Tuning a nanobody against a Bacillaceae core-binding domain protein

The target is a core-binding (CB) domain-containing protein from Bacillaceae, possibly just one domain of it: MCNEMQIVNFEKHLVKNGYSNLVIGQYIRKAKEFLKYKDTYSVQWTDYEELKQVISKYLKNTPLSAQKSTIQAALHAYYSQVLFYV

The starting nanobody (VHH) is: QVQLQESGGGLVQAGGSLRLSCAASGGSLRFLILAWFRQAPGKAREFAAGIIPLFDNTDYEDSVKGRFTISRDNAKNTMYLQMNSLKPEDTAVYYCAAVRSSDTLKVSSLGLYDYWGKGTQVTVSS

In silico complex, binder last:
């Protein structure tokens, strides 16, 4: 699946759910950064247990807890939308 | 819509154990934020335990830490609350709760949750 198309869909989802422009920008940036990291593992969202492991590794490498909270919220919002495609 | 059904409540002696179940339908719990809340007679509904399956994050109210364990079985689409070393003050109606997404991951927040079960009574006798 194309990451750029998924990011466009994610942005539309955030707008429709009433997120502020500031939060939308933060979430898009955090999702893009994670997707680049995830691509090194060749993991698909449909391999849920492997996805969890990659997310866990990514969060362990994040230095600040406030950044972790924002990353977690962004990734949860991103991956929760995939229910349309399952 | 997500539908939640609790089970496993009952009467138990102090020091005993119970395992509550929350069966979900209409959505996979893998991508939900999930919690157990409890409401003792005459009191506000309060957070007991929560989980975000995507991150395996768990959180517990201080009075239940070490005694209660939240878990899930993705294949059965069911969340559990294992309650050990039960005390009379654990007597309450226990509710499972869920939400698909949120701008916060503060799982202890009562207002976070959109979907609620009907509750199951837990009574702990002295």
């Amino acid at each position: 699946m194309c990451n750029e198309m998924q990011i466009v869909n994610f942005e539309k989802h955030l707008v429709k759910n009433g997120y502020s422009n500031l939060v939308i920008g933060q979430y898009i940036r955090k999702a893009k950064e994670f997707l680049k990291y995830k691509d090194t593992y060749s993991v698909q969202w449909t391999d849920y247990e492997e996805l969890k492991q990659v997310i866990s590794k990514y969060l362990k490498n994040t230095p600040l807890s406030a950044q972790k909270s924002t990353i977690q919220a962004a990734l949860h919002a991103y991956y929760s939308q995939v229910l349309f495609y399952v | 819509q997500v539908q939640l059904q609790e089970s496993g409540g009952g009467l138990v002696q102090a020091g005993g154990s119970l395992r509550l179940s929350c069966a979900a339908s209409g959505g996979s719990l893998r991508f939900l934020i999930l919690a157990w809340f409890r409401q003792a007679p005459g009191k506000a509904r309060e957070f007991a335990a929560g989980i975000i399956p995507l991150f395996d994050n768990t959180d517990y109210e201080d009075s239940v830490k070490g005694r209660f364990t939240i878990s899930r079985d993705n294949a059965k689409n069911t969340m559990y609350l294992q309650m050990n070393s039960l005390k009379p003050e654990d007597t309450a109606v226990y509710y499972c709760a869920a939400v698909r997404s949120s701008d916060t991951l503060k799982v202890s927040s009562l207002g976070l949750y959109d979907y609620w079960g009907k509750g199951t009574q837990v009574t702990v006798s002295s």

The site is mostly helical. Binder Leu54 and Phe55 in CDR2 cover a largely hydrophobic patch formed by target Tyr48, Ile55, Leu75, His76 and Tyr79, while binder Asp56 forms a salt bridge with target Lys52. CDR1 also meets target Tyr48 and His76, and CDR3 reaches target Gln72, Ala73 and the loop residue Tyr19. Numbering is sequential along each chain and follows no antibody scheme.

Every structure and statement about binding here comes from computation, with nothing measured. Each variant is made from, and compared with, the best design so far, called the incumbent.

The first variant combines F31L and S101P, and predicted affinity decreases sharply. Binder Phe31 originally rests against target Tyr48, Tyr79, Val82 and Leu83, while binder Ser101 only grazes the site. Leucine gives up the aromatic ring and proline restricts the CDR3 backbone. Either could matter, but the variant has no reliable bound pose to inspect.

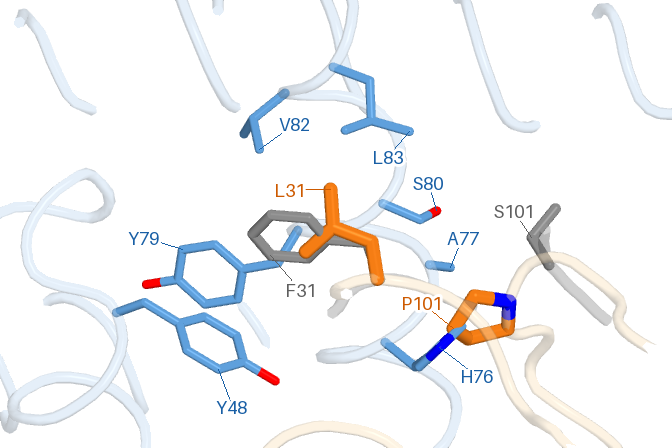
F31L and S101P are overlaid on the earlier pose near target Tyr48, His76, Tyr79 and Leu83, with old side chains gray, new ones orange and target residues blue. Only one of the repeated predictions is pictured each time, with dashes for its possible hydrogen bonds; the discussion ignores those that don't recur across predictions.

With R30H and F55L, the modelled interaction gets much weaker. Binder Arg30 lies against target Tyr48 and makes a backbone hydrogen bond to it, and binder Phe55 spans target Ile55, Gln72, Leu75 and His76. The variant cannot be placed with confidence. Leucine may be too small for that patch, although R30H could be equally responsible.

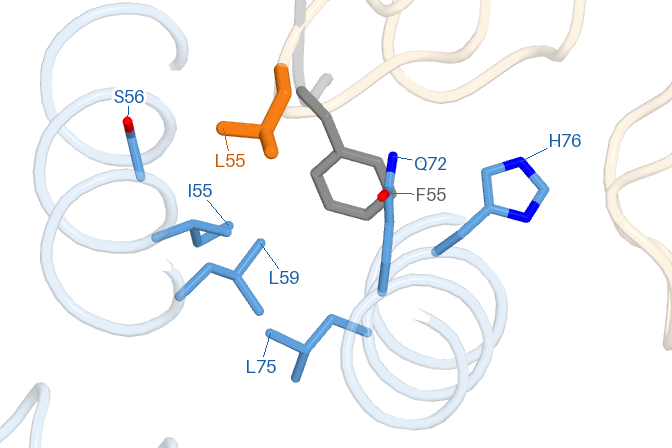
F55L is shown among target Ile55, Leu59, Gln72, Leu75 and His76.

S28T with L32N is predicted to be helpful, and this variant becomes the incumbent. Binder Leu32 only brushes target His76, whereas the polar asparagine settles against it, perhaps a better match for the imidazole ring. Binder Thr28 gains a faint contact with target Val86. The pose also shifts: CDR2 gains contacts with target Leu51, Lys52 and His76, while binder Phe31 draws away from target Tyr48 and Leu83. Neither change can be credited alone.

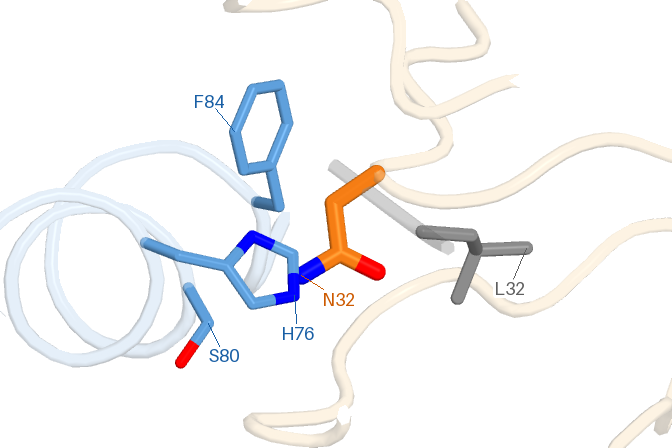
L32N is shown beside target His76, Ser80 and Phe84.

Adding T104S and L105M increases predicted affinity, so both are carried forward. Binder Ser104 keeps threonine's backbone hydrogen bond to target His76. Binder Met105 retains leucine's contacts with target Ala73 and His76 and also reaches Gln72. A longer, unbranched side chain plausibly follows this helix more closely, though the serine may contribute too.

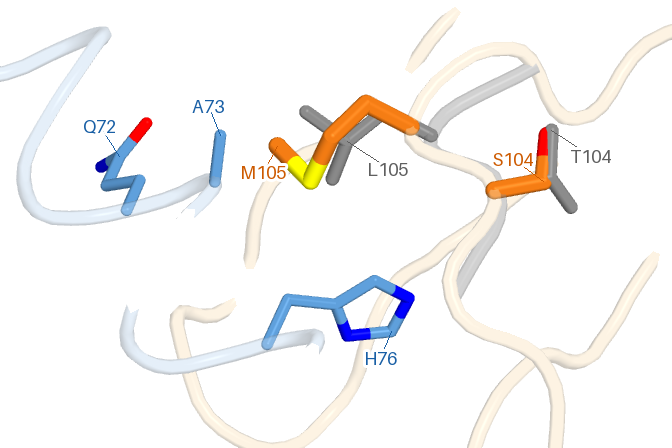
L105M and T104S appear with target Gln72, Ala73 and His76.

D56H plus R100Y is predicted to be very harmful. The salt bridge from binder Asp56 to target Lys52 gives way to a glancing contact, as expected for a mostly neutral histidine, and the backbone hydrogen bond from binder Pro53 to that lysine disappears. Binder position 100 loses only a marginal contact with target Phe84. New hydrogen bonds to target Ser80 do not compensate, and the lost charge pair seems the likelier cause.

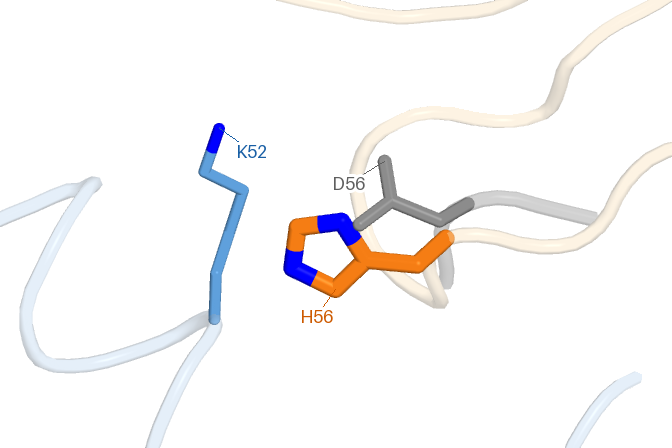
D56H is shown next to target Lys52.

Pairing P53A with D103W makes the modelled interaction far weaker. In the incumbent, binder Asp103 hydrogen bonds to target His13, Tyr19 and Ser80, and binder Pro53 bonds through the backbone to target Lys52. No dependable pose emerges for the variant. A bulky indole probably cannot replace a small carboxylate among those polar groups, but the alanine's effect is not separated.

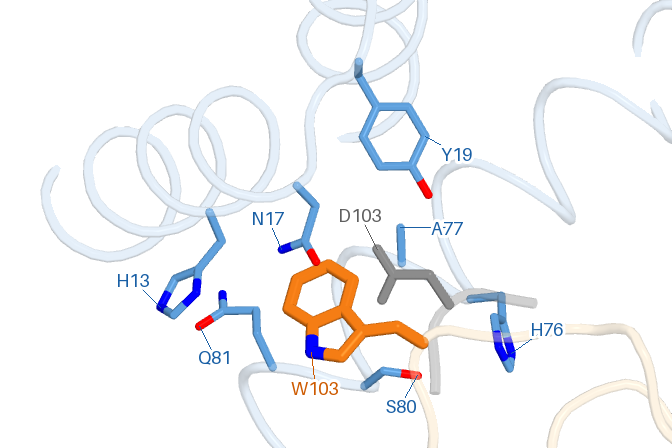
D103W is shown with target His13, Tyr19, Ala77 and Ser80.

L54I and N57P together bring a large decrease in predicted affinity. Binder Leu54 nestles among target Tyr48, Leu51, Ile55 and Tyr79, and binder Asn57 hydrogen bonds to target Gln72. Isoleucine branches closer to the backbone, while proline removes the amide side chain and constrains the loop. Either might distort CDR2, though the variant's placement is too uncertain to tell.

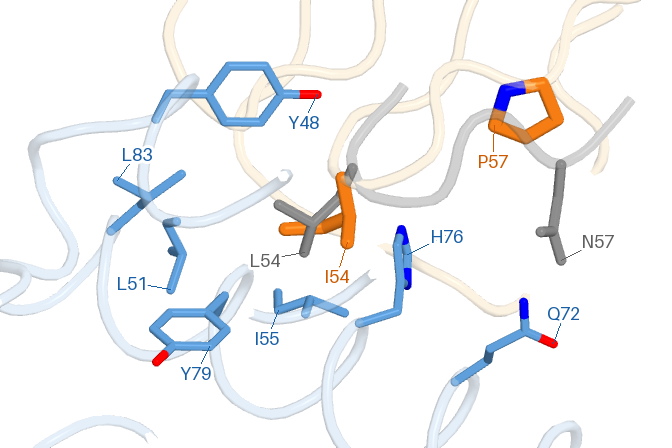
L54I and N57P appear near target Tyr48, Leu51, Ile55, Gln72 and Tyr79.

The combination of I52Y and D103Y is predicted to be strongly harmful. Binder Ile52 sits against target His76, and binder Asp103 holds its polar network around target His13 and Tyr19. With no credible pose for the variant, crowding by either tyrosine is only an inference, but it agrees with the tryptophan result at position 103.

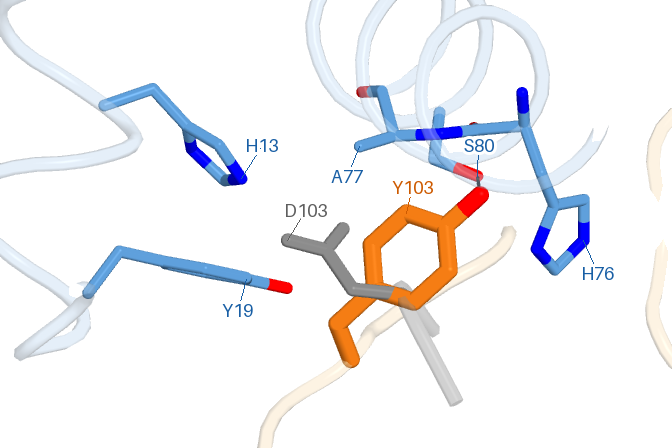
D103Y is shown with target His13, Tyr19, His76, Ala77 and Ser80.

With I33L, L34V and P53V, the modelled interaction gets stronger, giving a new incumbent. Binder Val53 preserves the backbone hydrogen bond to target Lys52 and adds nonpolar contact with target Tyr48. Binder Leu33 meets target His76 as isoleucine does, and binder position 34 stays out of the interface. Binder Ile52 loses its contact with target His76, but binder Asn32, Leu54 and Phe55 pick up target His76, Leu75 and Leu59, respectively. Better seating of CDR2 may explain the gain, which belongs to the changes as a group.

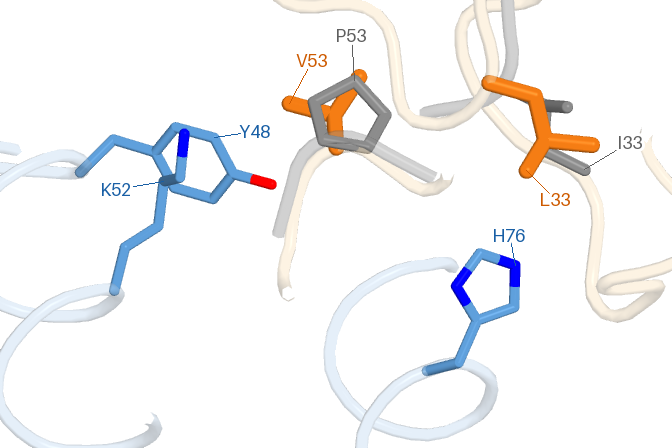
P53V and I33L are shown with target Tyr48, Lys52 and His76.

A variant carrying F31M, N57S and G111E has much lower predicted affinity. Binder residue 31 only skims target Tyr48 before and after, binder Ser57 loses a light touch on target Gln72, and binder position 111 makes no lasting contact. The clearer differences lie elsewhere: binder Val53 loses its hydrogen bond to target Lys52, binder Arg30 leaves target Tyr48, and binder Leu54 trades target Leu75 for Leu51.

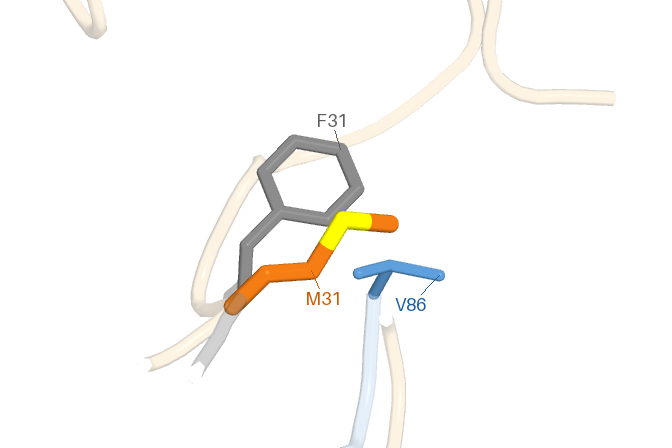
F31M is shown near target Val86.

F31M, V107P and G111E in combination are predicted to be very harmful. The changed residues' own contacts do not explain it, since they remain marginal or absent. Again the bond to target Lys52 is lost and binder Leu54 moves off target Leu75. Binder Leu33 also leaves target His76, although binder Asn32 gains a hydrogen bond there.

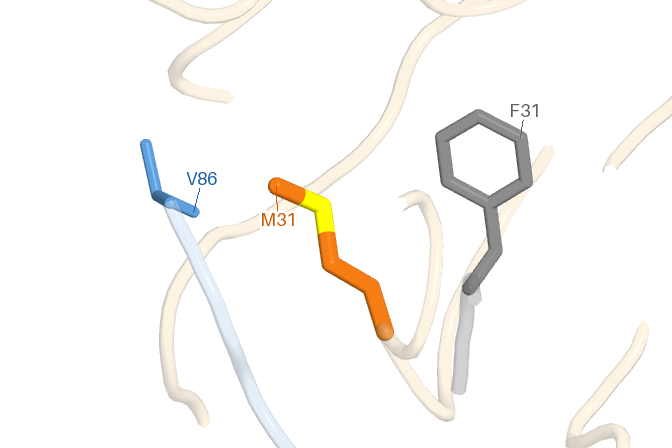
This variant's F31M change appears with target Val86.

With just F31M and G111E, the modelled interaction gets far weaker. Binder Met31 still grazes target Tyr48, and binder Glu111 has no stable partner on the target. The same CDR2 losses at target Lys52 and Leu75 recur, so neither N57S nor V107P is needed to produce them.

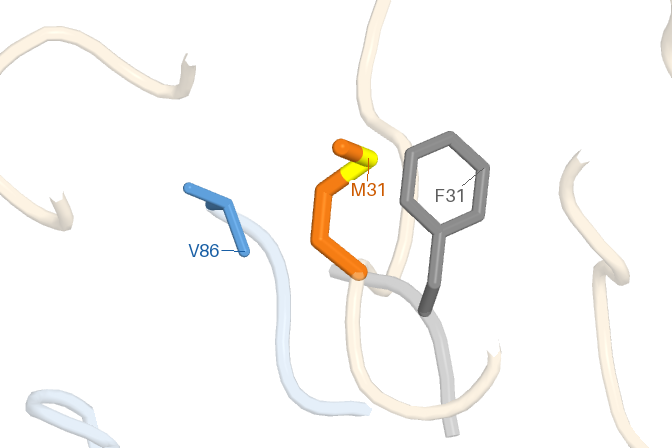
Target Val86 is drawn alongside the binder's F31M change.

T28N, N32S and N57K together decrease predicted affinity. Binder Ser32 only brushes target His76 and Ser80, whereas asparagine lies firmly against the histidine. Binder Asn28 and Lys57 make only slight contact with target Leu83 and Gln72, respectively. Binder Ser101 gains contacts, but binder Val53 again loses its bond to target Lys52. Serine may be too short at position 32, though that change is not isolated.

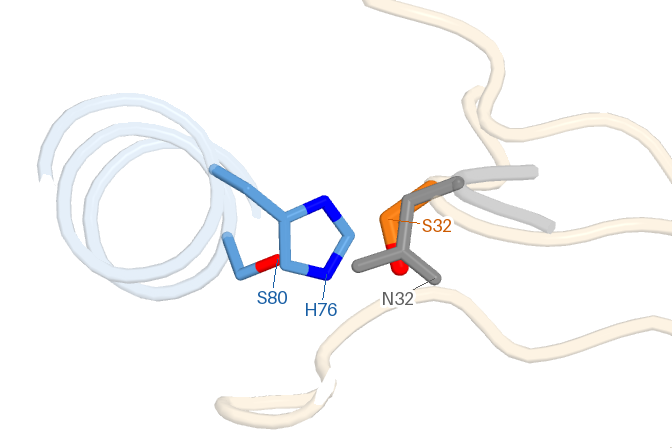
N32S is shown beside target His76 and Ser80.

For N32D, D103Y and S104P, predicted affinity falls steeply. Binder Asn32 and Ser104 both engage target His76, the latter through a backbone hydrogen bond, and binder Asp103 bonds to target His13 and Tyr19. The variant yields no trustworthy pose. The added charge, the bulky ring and proline's missing backbone NH are all possible causes.

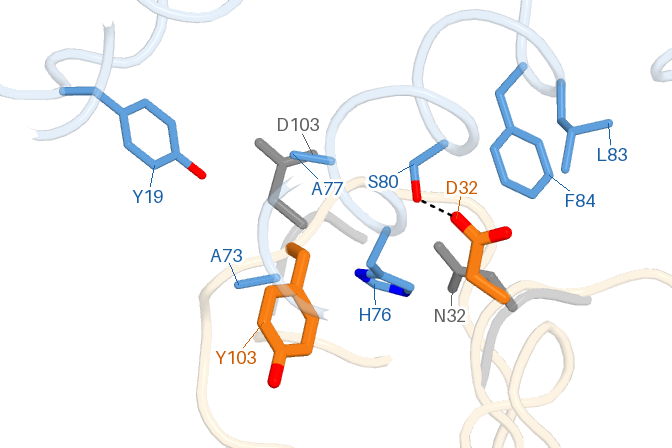
D103Y and N32D appear with target Tyr19, His76, Ala77 and Ser80.

V107P with G111E is predicted to be harmless but no real help, so the incumbent stays. Neither binder position holds a contact with the target before or after, and target His76 merely exchanges binder Leu33 for Ile52. Because the same pair with F31M fares far worse, the comparison points to the methionine.

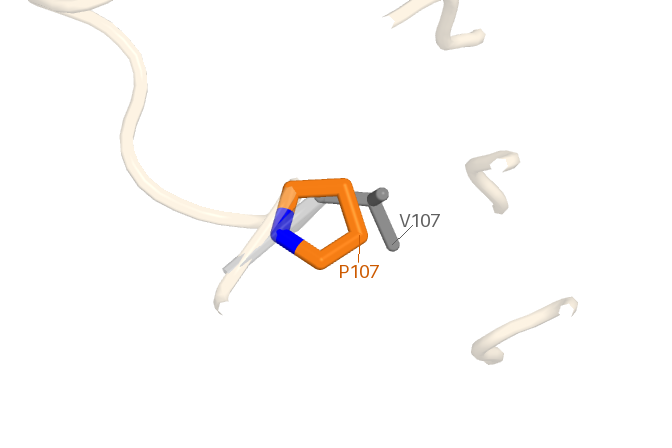
V107P is shown with no target residue close enough to draw.

Combining F31M with V107P makes the modelled interaction much weaker. Binder Met31 loses even the faint contact with target Tyr48, and binder Pro107 makes none. As in every F31M variant, CDR2 loses its hydrogen bond to target Lys52 and its contact with target Leu75. A reasonable inference is that the ring of binder Phe31 supports the binding loops, even when it hardly meets the target.

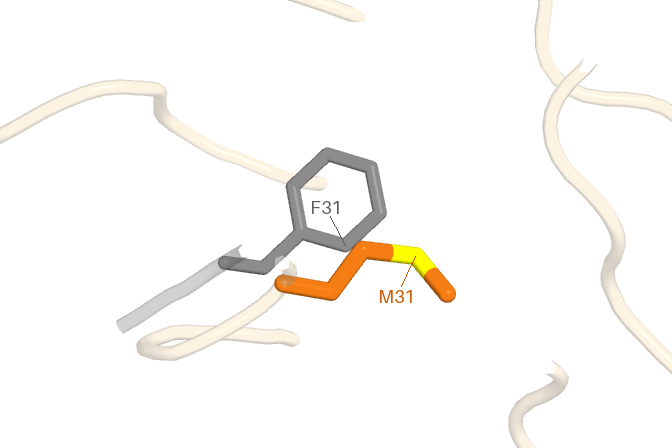
F31M is shown without any target residue in drawing range.

The best design overall carries S28T, L32N, I33L, L34V, P53V, T104S and L105M. Its interface is confidently modelled, and its predicted affinity is far above that of the start. Its sequence is: QVQLQESGGGLVQAGGSLRLSCAASGGTLRFNLVAWFRQAPGKAREFAAGIIVLFDNTDYEDSVKGRFTISRDNAKNTMYLQMNSLKPEDTAVYYCAAVRSSDSMKVSSLGLYDYWGKGTQVTVSS

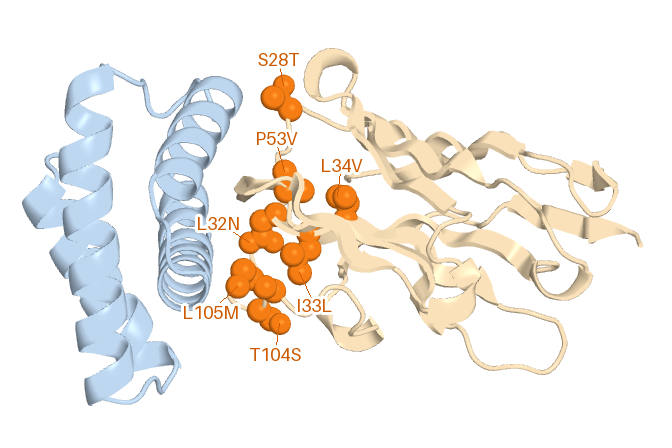
The final complex is shown with the target pale blue, the binder pale orange and side chains that differ from the start as orange spheres.

The predictions favor a hydrophobic CDR2 tip, with binder Val53, Leu54 and Phe55 covering target Tyr48, Ile55, Leu59, Leu75 and Tyr79. Beside it, they favor holding target Lys52 with both an acidic side chain at binder position 56 and a backbone hydrogen bond from position 53. Target His76 is a hub, surrounded by the binder's polar Asn32, nonpolar Leu33 and Phe55, flexible Met105 and CDR3 backbone. At the polar edge, target His13 and Tyr19 appear best served by the binder's small, acidic Asp103.

The predictions also favor keeping binder Phe31, where methionine is the clearest change to avoid. Aromatics at binder position 103, loss of the acid at 56, L54I, F55L and prolines at 57, 101 or 104 all look risky, although each appears only alongside other changes.